# Mutating a nanobody against a DUF4249 family protein

The target, a DUF4249 family protein from Bacteroidota: MVLRITKIMGLQLLLSFFFLTACEELAMVDCSECTVIEPKTCNLRIELGEVYGSGLLYDVTIYRGLIKDGVVIYNVQTYTSFSYNVSLNSVYSVTVSVEKFGKEYIAVDSTRPRVEVISDVCEEICYLVRDNTLNMEIKYY

The starting nanobody (both chains are numbered sequentially): QVQLQESGGGLVQAGGSLRLSCAASGSDILYLEITWYRQAPGKQREWVATMIVVGHAQYASSVEGRFTLSRDNAKNTVYLQMNSLKPEDTAVYYCNLYARRREYWGQGTQVTVSS

All structures and mutation effects here come from computational prediction rather than measurement.

## Y31Q+E33K+I52V+Y98F

Problem: How does the nanobody fare with Y31Q+E33K+I52V+Y98F, spread over all three CDRs?

Solution: The mutant is predicted to be strongly deleterious and cannot be placed reliably. Originally, Glu33 forms a salt bridge with target Arg45 and hydrogen bonds with target Ser83, while Tyr31, Ile52 and Tyr98 rest against target Tyr52, Phe82/Tyr84 and Arg45, respectively. Lysine could repel Arg45, but any of the mutations may contribute. The starting design stays.

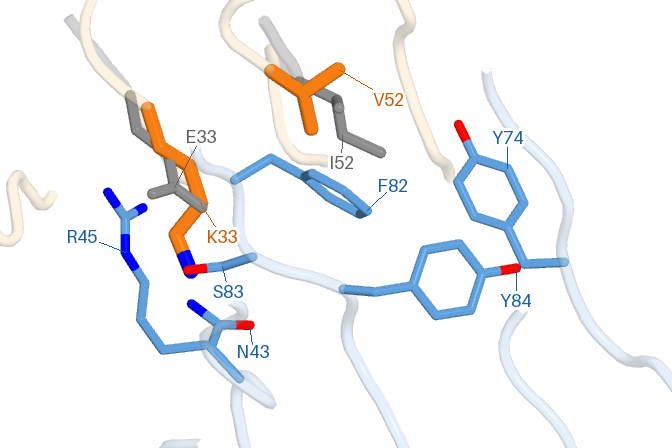
E33K and I52V overlaid on the earlier pose near target Arg45, Phe82 and Ser83, with old side chains gray, new ones orange and target residues blue. Each close-up shows one of several predicted models, with close polar atoms joined by dashes; the text follows the consensus of the predictions, so the two can differ.

## I52R

Problem: What does I52R do in CDR2?

Solution: It is expected to hurt, and is dropped. Ile52 lies against target Phe82 and Tyr84, whereas the mutant has no dependable binding arrangement. This aromatic patch probably suits a compact hydrocarbon better than a long, charged side chain.

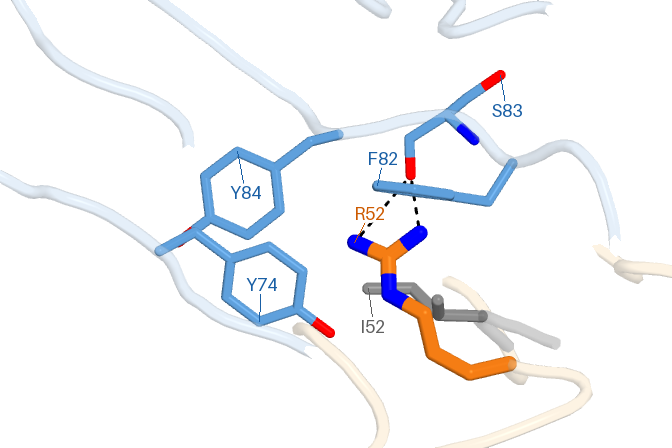
I52R with target Tyr74, Phe82 and Tyr84.

## L30A+E33D+V53P+R100G

Problem: What follows from L30A+E33D+V53P+R100G, which touches every CDR?

Solution: The modelled interface improves greatly, making this the best design so far. The shorter Asp33 keeps glutamate's bonds to target Arg45 and Ser83 and adds contact with Phe82. Pro53 meets target Thr80, where valine met Phe82. Val54 now reaches target Tyr79, which Ala30 grazes, although Ile52 loses target Tyr84. Position 100 has no lasting contact before or after. A closer fit to the target's Tyr79–Thr80 loop may help, but no single mutation can be credited.

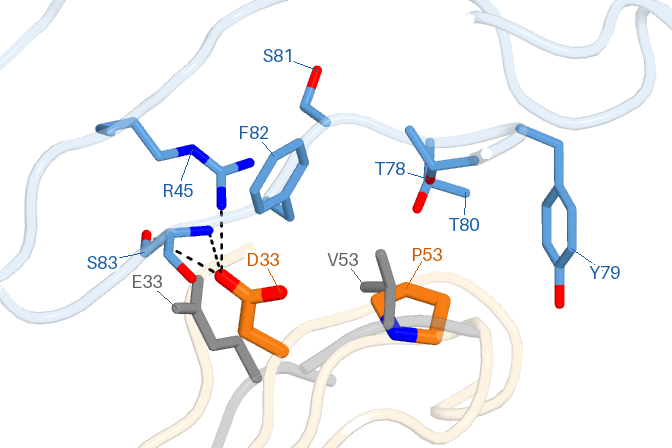
E33D and V53P with target Arg45, Thr80, Phe82 and Ser83.

## Y31D+Y98R+R101K

Problem: How do Y31D in CDR1 and Y98R+R101K in CDR3 work together?

Solution: The mutant is expected to be a much weaker binder and is discarded. Its placement is uncertain. Aspartate removes the Tyr31 ring from target Tyr52, Tyr79 and Thr80, and arginine puts a positive charge where Tyr98 touched target Arg45. Either could be costly. Arg101 only brushed target Glu47, and lysine keeps its charge.

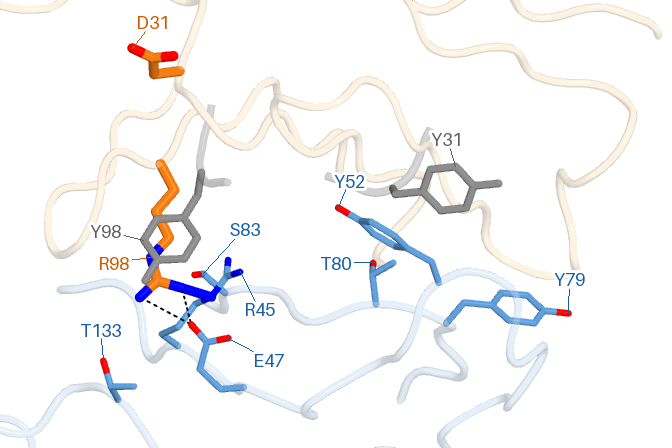
Y98R and Y31D with target Arg45, Glu47, Tyr52 and Tyr79.

## H56G

Problem: What happens when H56G removes a CDR2 side chain?

Solution: The modelled interface deteriorates sharply, so histidine stays for now. His56 hydrogen-bonds to target Tyr74 and leans on Val76, while glycine hardly reaches Tyr74. In this version of the loop, nothing appears to compensate.

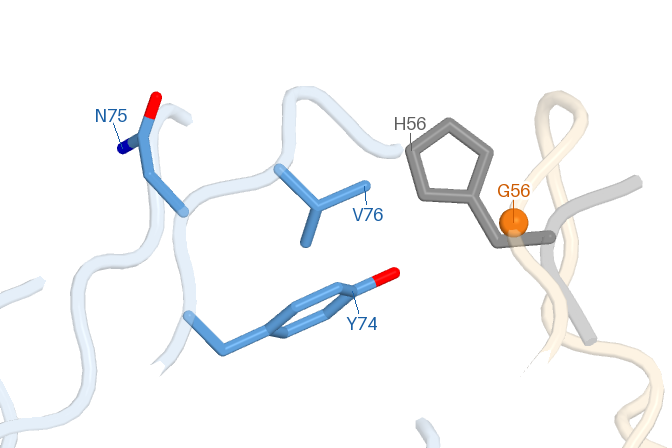
H56G with target Tyr74 and Val76.

## L32Y

Problem: What is the effect of L32Y in CDR1?

Solution: It is predicted to be beneficial and joins the best design so far. Neither leucine nor tyrosine touches the target consistently, but the Ala30 backbone gains a hydrogen bond to target Tyr79. The larger ring may act indirectly by positioning CDR1.

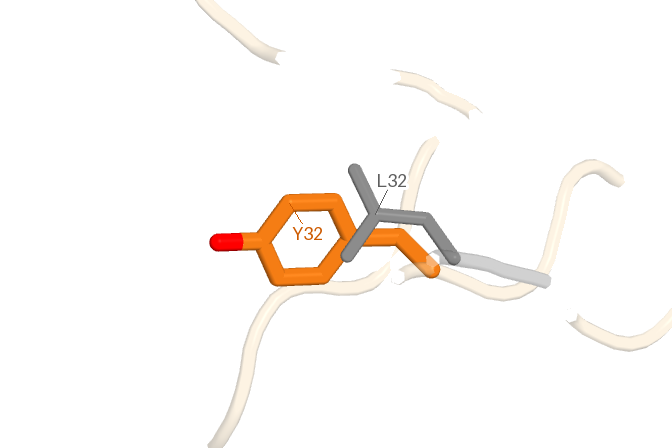
L32Y, with no target residue close enough to be drawn.

## A30G+Y31F+D33N

Problem: How does CDR1 respond to A30G+Y31F+D33N?

Solution: The combination is expected to hurt badly and is not kept. No reliable complex emerges. Glycine may loosen the backbone that bonds to target Tyr79, phenylalanine removes the hydroxyl from the ring lying against target Tyr52 and Tyr79, and asparagine neutralizes the acid bonded to target Ser83. Their effects cannot be separated.

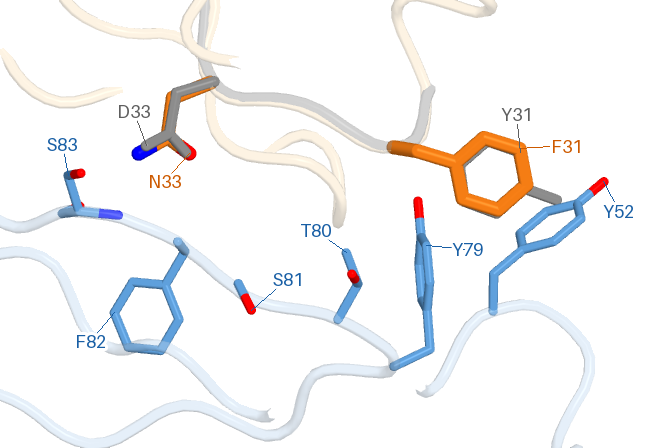
Y31F and D33N overlaid on the earlier pose near target Tyr52, Tyr79 and Ser83.

## D28S+V54P+H56G

Problem: What comes of pairing D28S in CDR1 with V54P+H56G in CDR2?

Solution: The set is predicted to be neutral, leaving the best design so far unchanged. Position 28 stays off the interface. Pro54 keeps valine's contact with target Tyr79 but not Thr78, and Gly56 gives up the hydrogen bond to target Tyr74. The Pro53 backbone switches its bond from target Tyr79 to Thr78, the Tyr31 backbone bonds to target Thr80, and Tyr32 reaches target Tyr52. Glycine is tolerated here, perhaps because proline reshapes the loop, though Tyr32 has also arrived since H56G was tried alone.

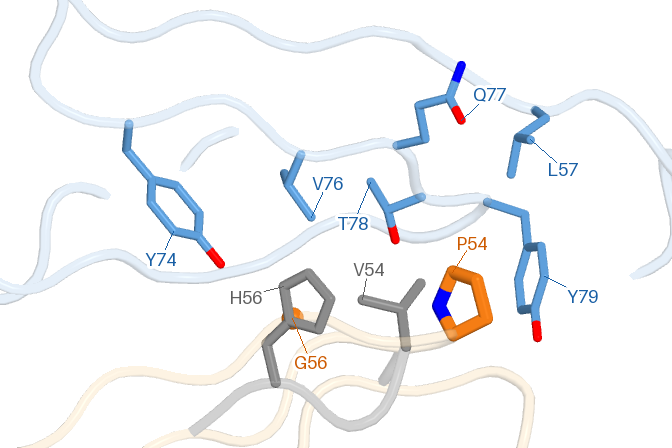
V54P and H56G with target Tyr74, Val76, Thr78 and Tyr79.

## Y31W+I52V+V54E+G100D

Problem: What results from Y31W+I52V+V54E+G100D across the three CDRs?

Solution: A much weaker binder is expected, with no trustworthy placement, and the mutant is set aside. Tryptophan may crowd Tyr31's site at target Tyr52 and Tyr79, and valine shortens Ile52's reach toward target Phe82. Acids replace Val54, beside target Thr78 and Tyr79, and Gly100, near the like-charged target Glu47. The cause remains unresolved.

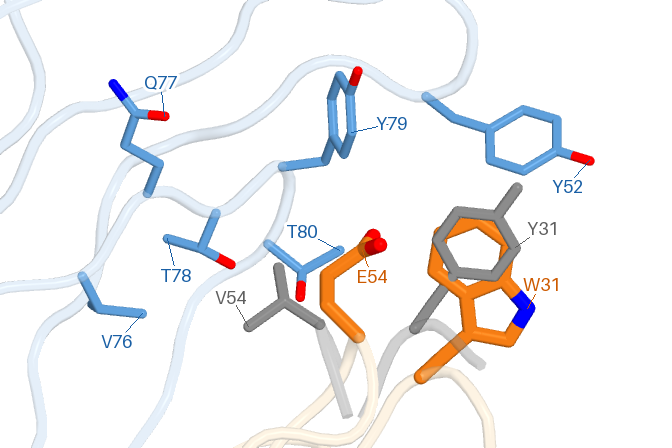
Y31W and V54E with target Tyr52, Thr78 and Tyr79.

## P53Y+Q58M+G100Y

Problem: How do P53Y+Q58M in CDR2 and G100Y in CDR3 affect the complex?

Solution: They are predicted to be highly deleterious and are left out. The mutant's position is unclear. Pro53 fitted against target Tyr79 and Thr80, where tyrosine may be too bulky. Gln58 lay along target Tyr84 and bonded to the Asn85 backbone, which methionine's side chain is poorly suited to do. Tyr100 adds bulk where glycine skimmed target Glu47.

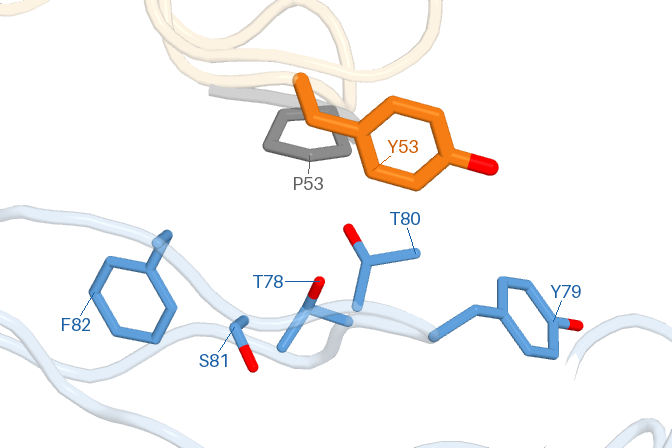
P53Y with target Thr78, Tyr79 and Thr80.

## I34V+V54P+H56G

Problem: What happens when V54P+H56G accompanies I34V in CDR1?

Solution: This combination is expected to help and becomes the best design so far. As before, Pro54 rests on target Tyr79, Gly56 loses the bond to target Tyr74, and the Tyr31 and Pro53 backbones bond to target Thr80 and Thr78. Tyr98 gains target Ser81, while Asp33 holds target Ser83 only through that residue's backbone. Position 34 makes no persistent contact. The neutral mutant differed only in having Ser28 and Ile34, so either Val34 or keeping Asp28 matters, presumably indirectly.

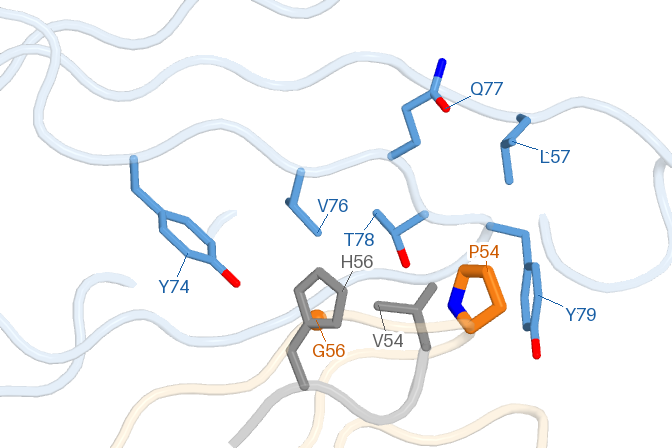
V54P and H56G with target Tyr74, Val76, Thr78 and Tyr79.

## P54G

Problem: What does P54G do to CDR2?

Solution: The modelled interface deteriorates markedly, so Pro54 is retained. Glycine leaves target Tyr79 and merely grazes Val76 and Gln77. The nanobody moves, gaining some CDR1 contacts but losing hydrogen bonds from Ala30, Tyr37 and Pro53 to target Tyr79, Asn43 and Thr78, respectively. Valine and proline both touched Tyr79, suggesting that a nonpolar side chain here steadies the loop.

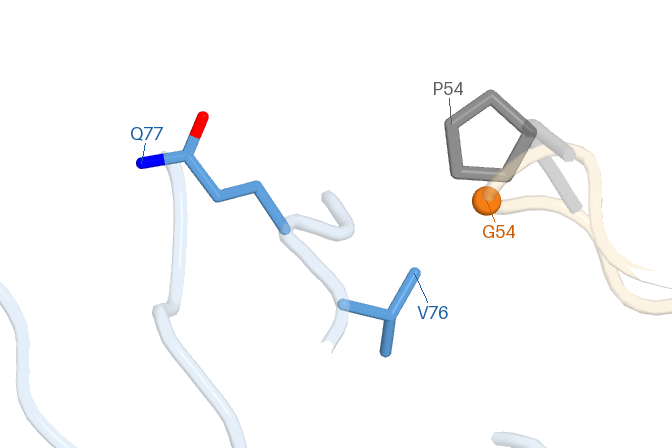
P54G near target Val76 and Gln77, with the old binder overlaid on the new pose.

## D33P

Problem: What is the consequence of D33P in CDR1?

Solution: It is expected to hurt severely, and Asp33 stays. Aspartate touches target Phe82 and hydrogen-bonds to the Ser83 backbone, whereas the mutant cannot be positioned with confidence. Proline offers no side-chain hydrogen bond and may also distort the backbone.

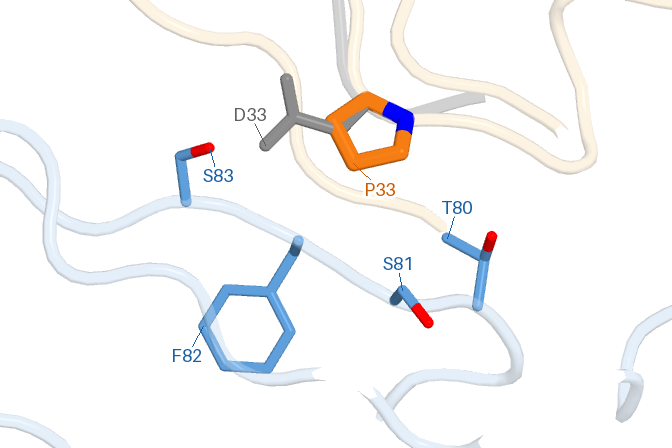
D33P overlaid on the earlier pose near target Phe82 and Ser83.

## I52T+P53G+G56D

Problem: How does CDR2 fare with I52T+P53G+G56D?

Solution: The mutant is predicted to be strongly deleterious and is not adopted. Asp56 gains a hydrogen bond to target Tyr74, but Thr52 loses isoleucine's snug fit with target Tyr74 and Phe82, and Gly53 gives up proline's contacts with target Thr78, Tyr79 and Thr80. The nanobody slips, and Ala30 and Pro54 leave target Tyr79. The new polar contacts apparently cannot offset the lost fit.

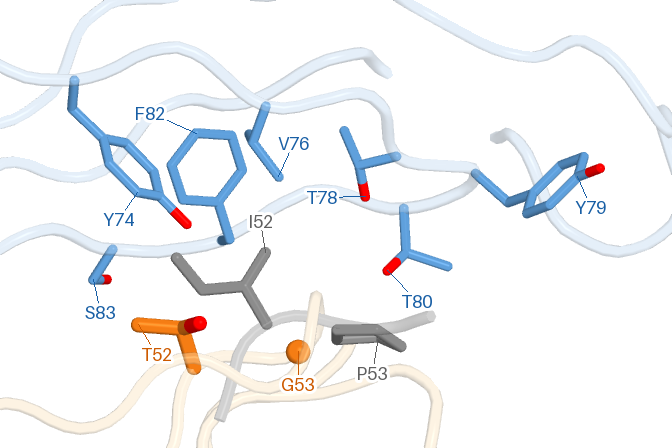
I52T and P53G with target Tyr74, Thr78, Tyr79, Thr80 and Phe82.

## Y98E

Problem: What does Y98E change in CDR3?

Solution: It is predicted to be neutral, so Tyr98 remains. Tyrosine touches target Arg45, Ser81 and Phe82 and hydrogen-bonds to Glu47. Glutamate forms a salt bridge with target Arg45, as Asp33 now does too, but sits near the like-charged Glu47. Arg102 and Glu103 lose their salt bridges to target Glu50 and Arg45. Gains and losses seem to cancel.

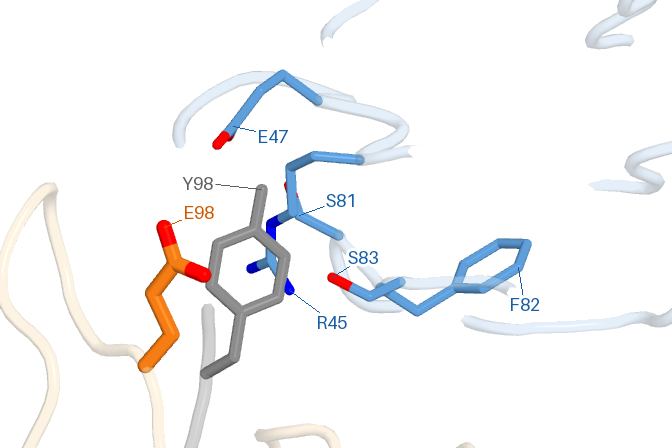
Y98E with target Arg45, Glu47, Ser81 and Phe82.

## G56K+Y98R+A99V

Problem: What follows from G56K in CDR2 with Y98R+A99V in CDR3?

Solution: The mutant is expected to be a far weaker binder and is not carried forward. Arg98 pairs with target Glu47 but approaches the positive Arg45. Lys56 lies against target Tyr74, which Ile52 loses, and Val99 lacks alanine's faint contact with target Thr80 and Ser81. The nanobody repositions, breaking the Ala30 and Pro53 backbone bonds to target Tyr79 and Thr78. Repulsion and crowding are both plausible causes.

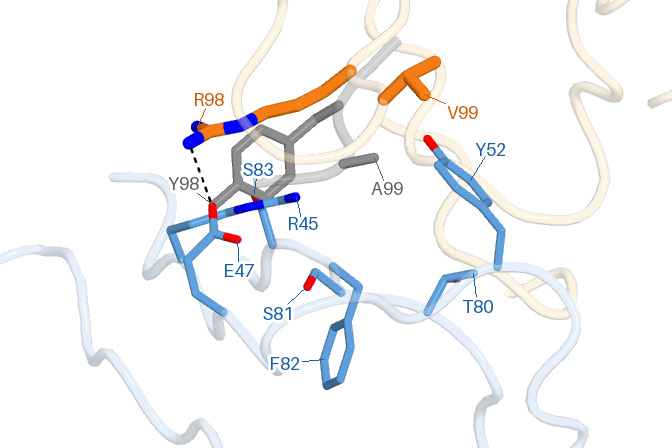
Y98R and A99V with target Arg45, Glu47, Thr80 and Ser81.

## What the predictions favor

The best design overall carries L30A+L32Y+E33D+I34V+V53P+V54P+H56G+R100G. It has a confidently modelled interface and is expected to be a much stronger binder than the starting nanobody.

Its sequence: QVQLQESGGGLVQAGGSLRLSCAASGSDIAYYDVTWYRQAPGKQREWVATMIPPGGAQYASSVEGRFTLSRDNAKNTVYLQMNSLKPEDTAVYYCNLYAGRREYWGQGTQVTVSS

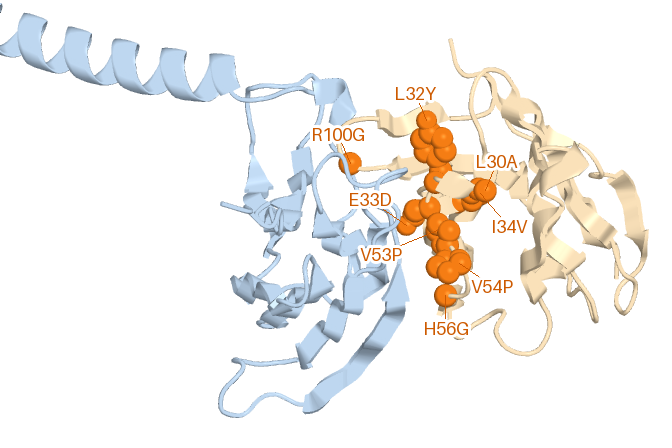
The final complex, with the target pale blue, the binder pale orange and side chains that differ from the start as orange spheres.

The predictions favor a close fit around target Thr78–Thr80, with backbone hydrogen bonds from Ala30, Tyr31 and Pro53 and nonpolar contact from Pro53 and Pro54. Tyr32 appears to help indirectly. They also favor hydrophobic Ile52 against target Tyr74 and Phe82, and a small hydrogen-bonding acid, Asp33, at target Ser83. Tyr31 supplies a ring against target Tyr52, and either tyrosine or glutamate suits binder position 98 beside target Arg45.

Around this core, Tyr37 meets target Asn43, Gln44 meets target Thr35–Ile37, and Trp47 and Gln58 meet target Asn85. Arg102 and Glu103 pair with target Glu50 and Arg45. None of these binder positions is tested alone.

The predictions argue against arginine at binder position 52, proline at 33 and glycine at 54. Positive charge near target Arg45 is suspect, though seen only in combined mutants. Glycine at binder position 56 is costly alone and is tolerated only in mutants that also carry Pro54 and Tyr32.